# Changing an antibody Fv against an HPr domain-containing protein

The target is an HPr domain-containing protein from unclassified Geomicrobium.

Target sequence: MREAQIITIQLDENQTIFELSHCLSRYKSEVFVKKRVGGALYDVNLKSVLGLINLQLKNDDVVTVYAVGHDSREAVEAAVDFLS

Starting Fv, numbered sequentially along each chain: VH: EVQLQESGPSLVKPSQTLSLTCSVTGDYSFIHKKSWIRKFPGNKLEYMGYIKYTGSTYYHPSLKSRISITRDTSKNQYYLQLNSVTTEDTATYYCASNQTSVWGAGTTVTVSS VL: DIVLTQSPATLSVTPGDSVSLSCRASQSIDEVLHWYQQKSHESPRLLIKYASQLESGIPSRFSGSGSGTDFTLSINSVETEDFGMYFCQQDFRLPYTFGGGTKLEIK

Predicted structure:
Amino acid sequence: MREAQIITIQLDENQTIFELSHCLSRYKSEVFVKKRVGGALYDVNLKSVLGLINLQLKNDDVVTVYAVGHDSREAVEAAVDFLS
Amino acid sequence: EVQLQESGPSLVKPSQTLSLTCSVTGDYSFIHKKSWIRKFPGNKLEYMGYIKYTGSTYYHPSLKSRISITRDTSKNQYYLQLNSVTTEDTATYYCASNQTSVWGAGTTVTVSS
Amino acid sequence: DIVLTQSPATLSVTPGDSVSLSCRASQSIDEVLHWYQQKSHESPRLLIKYASQLESGIPSRFSGSGSGTDFTLSINSVETEDFGMYFCQQDFRLPYTFGGGTKLEIK
Repeated sequence: MREAQIITIQLDENQTIFELSHCLSRYKSEVFVKKRVGGALYDVNLKSVLGLINLQLKNDDVVTVYAVGHDSREAVEAAVDFLS
Repeated sequence: EVQLQESGPSLVKPSQTLSLTCSVTGDYSFIHKKSWIRKFPGNKLEYMGYIKYTGSTYYHPSLKSRISITRDTSKNQYYLQLNSVTTEDTATYYCASNQTSVWGAGTTVTVSS
Repeated sequence: DIVLTQSPATLSVTPGDSVSLSCRASQSIDEVLHWYQQKSHESPRLLIKYASQLESGIPSRFSGSGSGTDFTLSINSVETEDFGMYFCQQDFRLPYTFGGGTKLEIK
């Protein structure tokens, strides 16, 4: 199963990419964020700390959060609550 | 399953502070932000603000000078304070969670002399 | 602020009729538009998320469509329990906003 949602990033200074990766580890679905920067498309696994470091999400960025797997709906809802 | 219930006074005098509590049960995920929404007479809904699991808040700009959203994680309770109320603050107040997919029953607050 | 305009304000129908409710956004919100039902003395109930995704437990007679600025909630064969208020809501940009509502009432 696949779920996708478009969101505007709203992170605070106390949120960390490690918390995001950890919180999502309870889901079996793979969870991703897609972001276009200029002509480049970044598609990063949210369970991967290294991928997240390179993405440099900024507040007010518009991104697509999607997941593939049995619990994809729940996984996307959790990621969206974290990121927006 | 997540359940939310609002509580607080049903009548508040103008210029006083409105204080409401949202009690949450069945939420074993710490990541879901909690929102406060109100419905005015005449069916107008206003998103008032939210609090994230970190304690960070967002407030609607028209309320920013007089609203406070706080929490007590040990009680799994979330609080709304609205200072200096007027009759225009008469509304039914809701808390919500999980991308506003889960709402409390609401509590009606009248601001009147 | 993104203004959501719902029409019509009131829709009077007989059970069994099929209806469509409109929500128009003042600027593009992609598909980030949600539909709620609120019956008398109840809290809002999420029906449709992200324009077209039916929420779990919601009858299949409800459907949603649209993207950008024009959105539609459709009810195929209205049932007596469907009467009440319907609101659209966007959370694409802060402040999040609701439409003014459509009242679905029995003719």

Every structure and effect here is a computed prediction, unconfirmed by experiment.

## CDR-H1 and CDR-L3

Step 1. How do heavy-chain I31→M and light-chain Y96→L alter the interaction with the target?

Result: The predicted interaction is diminished, and the starting design remains the running best. Heavy-chain I31 rests against the target's helical residues C23 and A78, while light-chain Y96 only grazes target S84. The variant cannot be placed reliably, and neither change can be blamed alone.

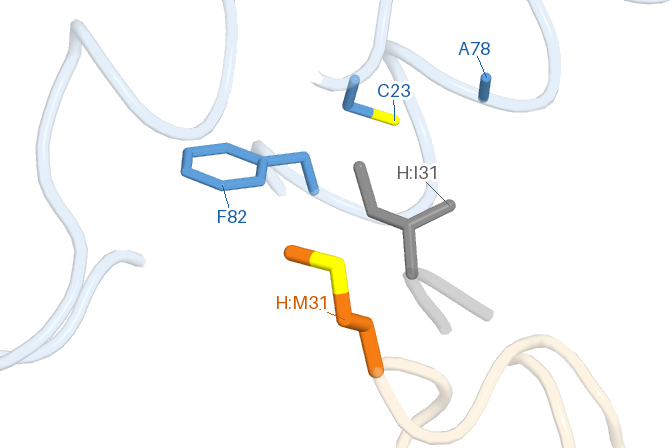
Heavy-chain I31→M, with the old side chain gray, the new one orange and target C23, A78 and F82 blue. Here and below, any dashes link polar atoms that lie close in one sampled model; only those that persist from model to model count as bonds in the text.

Step 2. Does binding rise after light-chain F92→A and R93→G?

Result: No, predicted binding falls, and both changes are dropped. Light-chain F92 covers target V62 and hydrogen-bonds to target T8 through its backbone, while its neighbor R93 makes only marginal contact. The variant's placement is uncertain, but two much smaller residues may leave the loop looser and less well packed.

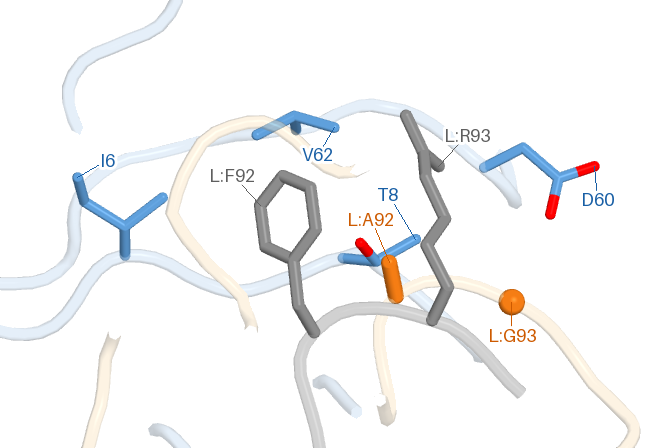
Light-chain F92→A and R93→G near target I6, T8, D60 and V62.

## Heavy-chain loops along the target's helices

Step 3. What effect does heavy-chain Y53→F have on binding?

Result: Very favorable: predicted binding improves greatly, giving a new running best. The tyrosine contacts target Q15, E19 and F82 and hydrogen-bonds to E19, whereas phenylalanine keeps only the F82 contact. A purely nonpolar ring may suit this spot because burying a hydroxyl has a cost. Shifts elsewhere may also help, as heavy-chain N98 gains a hydrogen bond to target E77 and light-chain R93 a salt bridge to target D60.

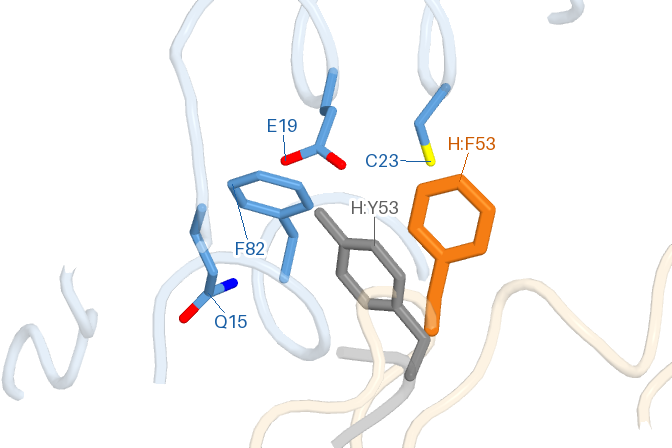
Heavy-chain Y53→F among target Q15, E19, C23 and F82.

Step 4. What is the verdict on heavy-chain H32→L?

Result: Highly detrimental to predicted binding, so H32 stays. The histidine lies against target E77 and A78 and hydrogen-bonds to target D81. Leucine yields no dependable model of the complex, plausibly because its side chain offers this acidic patch no polar partner.

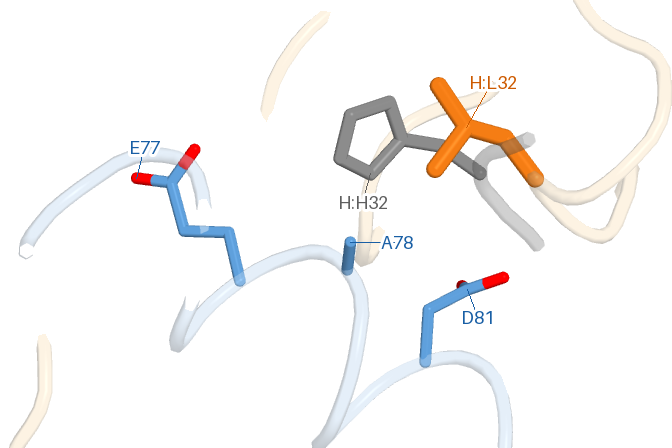
Heavy-chain H32→L beside target E77, A78 and D81.

Step 5. True or false: relative to the running best, heavy-chain F53→Y with S56→T would favor binding?

Result: False; the pair strongly disfavors predicted binding and is discarded. Tyrosine regains its hydrogen bond to target E19, and threonine keeps serine's bond to target D12. However, heavy-chain H32, K33 and K52 lose contacts with target A78, D81 and F82, respectively. Step 3 makes the tyrosine the likely cause, though the threonine is not tested alone.

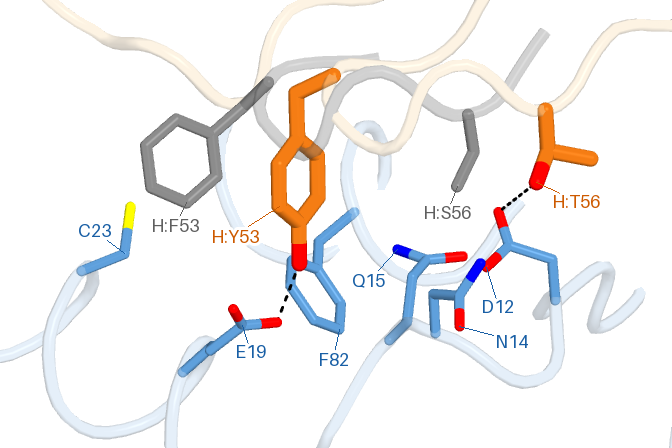
Heavy-chain F53→Y and S56→T with target D12, N14, Q15, E19, C23 and F82.

Step 6. True or false: heavy-chain K52→M would cost the binder some of its binding?

Result: True, much predicted binding is lost, so K52 stays. The lysine hydrogen-bonds to target Q15 and to the backbone of target Q10 and F82. Methionine is similarly long but cannot donate these bonds, which may be why no convincing arrangement emerges.

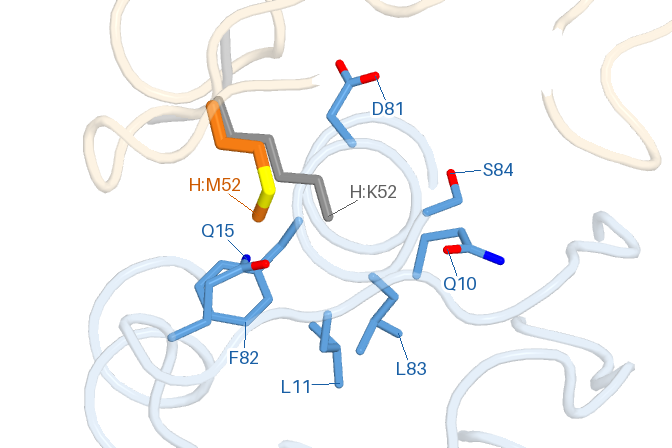
Heavy-chain K52→M laid onto the earlier design's pose, near target Q10, Q15 and F82.

## CDR-L3 at the target's strands

Step 7. How does light-chain F92→L alter the interaction?

Result: The predicted interaction is essentially unaltered, and the running best keeps F92. Leucine preserves both the backbone hydrogen bond to target T8 and the packing against target V62. A sizeable hydrophobic side chain seems sufficient here, aromatic or not.

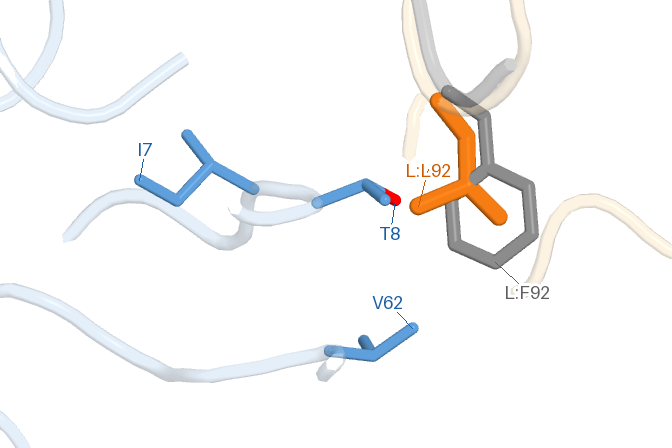
Light-chain F92→L beside target I7, T8 and V62.

Step 8. Does binding rise after light-chain R93→F?

Result: No, it is predicted to fall, so R93 stays. Arginine's salt bridge to target D60 disappears, and phenylalanine finds no lasting contact. Heavy-chain N98 also loses its bond to target E77. A polar residue may suit this position better, but the bridge alone is an incomplete explanation, since step 7 loses it without harm.

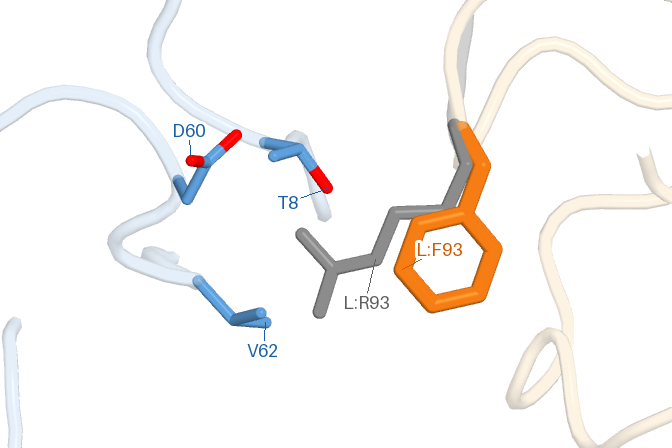
Light-chain R93→F near target T8, D60 and V62.

## Around the target's C-terminal helix

Step 9. What effect do heavy-chain Y50→N and N98→L have on binding?

Result: Very favorable: modelled binding improves greatly, and both changes enter the running best. Tyrosine's hydrogen bond to the target S84 backbone and asparagine's to target E77 vanish, and neither replacement touches the target consistently. Heavy-chain K33 gains a backbone hydrogen bond to target D81, while light-chain R93 loses its salt bridge. These contacts do not readily explain the gain, and neither change can be credited alone.

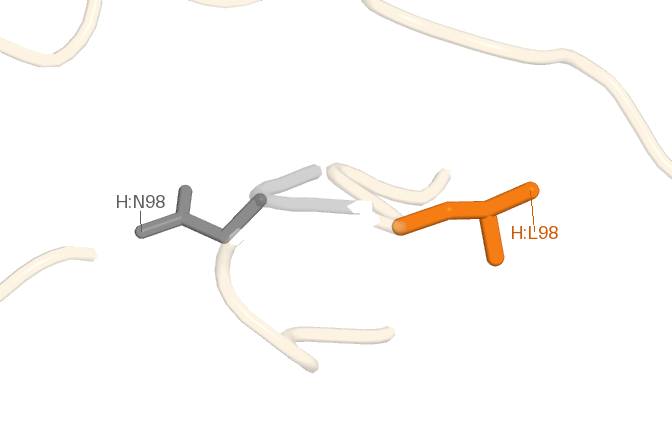
Heavy-chain N98→L, with the old binder laid onto the new pose and no target residue close enough to draw.

Step 10. What is the verdict on heavy-chain K33→G with light-chain Y50→L?

Result: Highly detrimental in the prediction, so neither is kept. Heavy-chain K33 hydrogen-bonds with target D81 and the S84 backbone, while light-chain Y50 leans on and bonds to target Q5. The variant has no reliable placement. Both replacements remove hydrogen-bonding side chains, so either could be responsible.

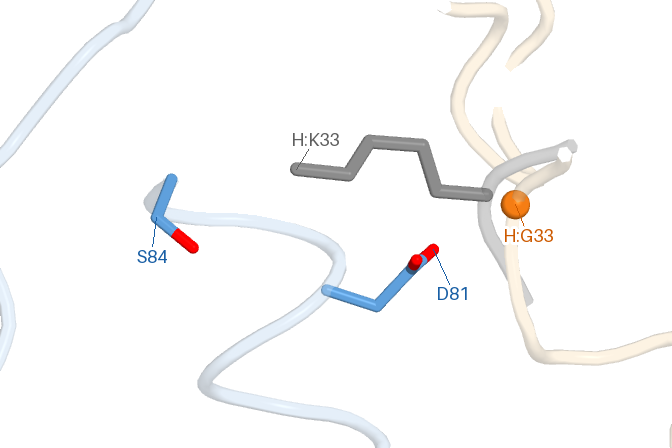
Heavy-chain K33→G beside target D81 and S84.

Step 11. True or false: relative to the running best, heavy-chain I31→W with Q99→Y would favor binding?

Result: False; expected binding is far weaker, and the pair is dropped. The isoleucine touches target C23, while the glutamine bonds to target Q5 and lies along target E77, V80 and D81. Two bulky rings may crowd the helices, but the variant's position is too uncertain to tell.

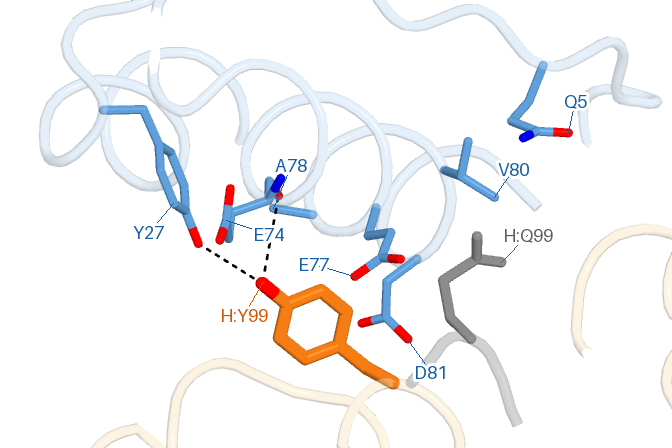
Heavy-chain Q99→Y near target Q5, E77, V80 and D81.

## CDR-H2, CDR-H1 and CDR-L1

Step 12. True or false: heavy-chain T54→S would cost the binder some of its binding?

Result: True, predicted binding drops sharply, so T54 stays. Threonine nestles against target Q15, E19 and F82, whereas serine only brushes the first two. Both carry a hydroxyl, which suggests that threonine's extra methyl group fills important space.

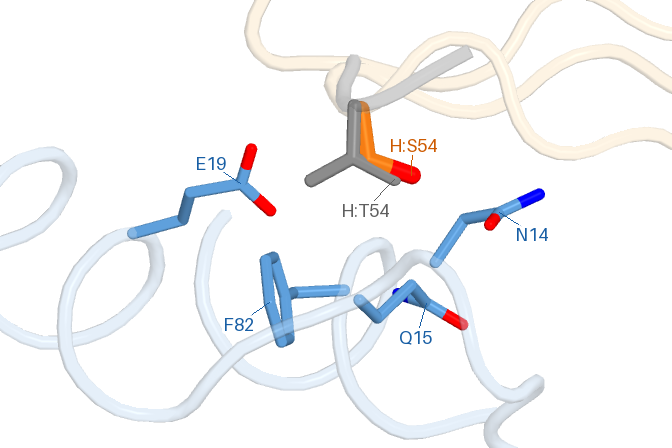
Heavy-chain T54→S among target N14, Q15, E19 and F82.

Step 13. How do heavy-chain F30→T and T57→S alter the interaction?

Result: They leave the computed interaction about the same and are not carried forward. The original residues only skim target R26 and D12, respectively, and their replacements make no persistent contact. There appears to be little to lose by shrinking them.

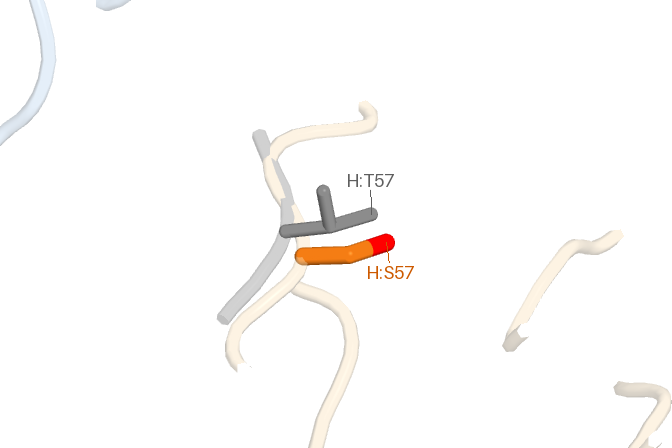
Heavy-chain T57→S, with no target residue near enough to draw.

Step 14. Does binding rise after heavy-chain F30→W?

Result: Yes, predicted binding rises, and the change joins the running best. Where phenylalanine hardly reaches target R26, tryptophan settles against target H22. Heavy-chain F53 also gains contact with target E19. The larger ring probably spans a gap to the helix that phenylalanine and threonine leave open.

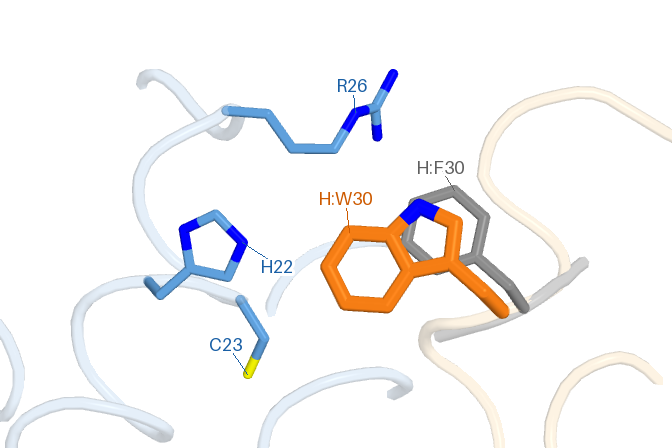
Heavy-chain F30→W beside target H22, C23 and R26.

Step 15. What effect does light-chain E31→K have on binding?

Result: Very unfavorable: modelled binding suffers greatly, so E31 stays. Glutamate rests against target I6, while lysine has no stable partner. Heavy-chain W30 and F53 lose contact with target H22 and E19, although light-chain Y96 gains a bond to the target S84 backbone. The charge reversal may shift the whole Fv, but no lost salt bridge explains it.

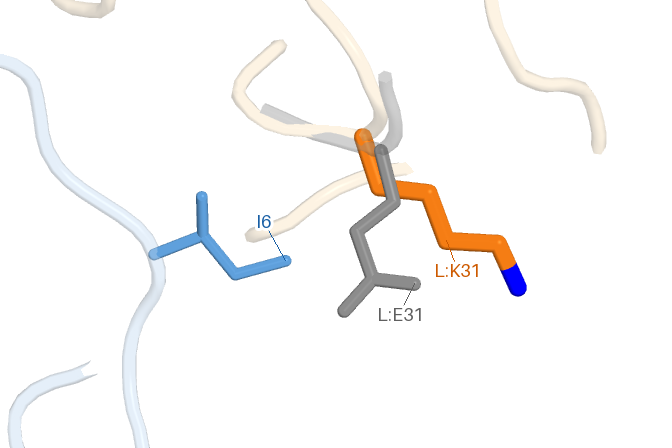
Light-chain E31→K next to target I6.

Step 16. What is the verdict on heavy-chain K33→E?

Result: Highly detrimental to predicted binding, so K33 stays. Lysine engages target D81 and S84, whereas the glutamate variant cannot be positioned with confidence. A negative charge is probably repelled by D81, and glutamate, like glycine in step 10, lacks a side-chain donor for the S84 backbone.

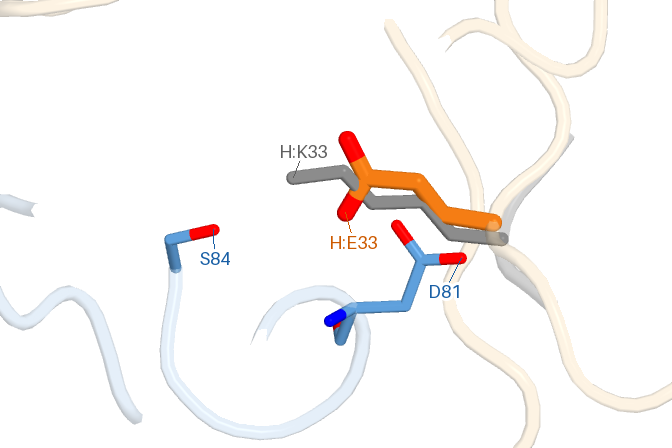
Heavy-chain K33→E laid onto the earlier design's pose, beside target D81 and S84.

## The whole interface

The overall best is the design from step 14, carrying heavy-chain F30→W, Y50→N, Y53→F and N98→L with an unchanged light chain. Its interface is confidently modelled, and its predicted binding is far better than the starting design's.

Final Fv: VH: EVQLQESGPSLVKPSQTLSLTCSVTGDYSWIHKKSWIRKFPGNKLEYMGNIKFTGSTYYHPSLKSRISITRDTSKNQYYLQLNSVTTEDTATYYCASLQTSVWGAGTTVTVSS VL: DIVLTQSPATLSVTPGDSVSLSCRASQSIDEVLHWYQQKSHESPRLLIKYASQLESGIPSRFSGSGSGTDFTLSINSVETEDFGMYFCQQDFRLPYTFGGGTKLEIK

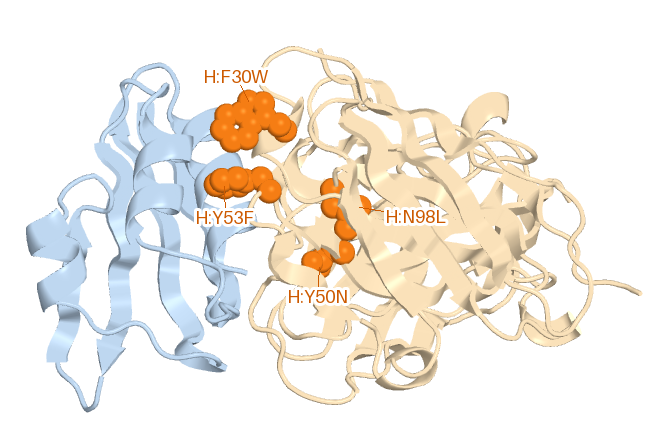
The final complex, with the target pale blue, the binder pale orange and side chains that differ from the start as orange spheres.

The predictions favor a polar heavy-chain core: H32 and K33 around target D81, and K52 donating hydrogen bonds to the target's backbone. Beside it they favor close packing, with heavy-chain F53 and T54 against target F82 and the large W30 ring against target H22. Heavy-chain N50 and L98 are favored as a pair, for unclear reasons. In the light chain, E31 and R93 are worth keeping, and position 92 accepts phenylalanine or leucine.

The predictions disfavor nonpolar replacements at heavy-chain 32 and 52, an acid at 33, a ring hydroxyl at 53 and loss of the methyl at 54. They also argue against bulky rings at heavy-chain 31 and 99 together, lysine at light-chain 31 and phenylalanine at light-chain 93.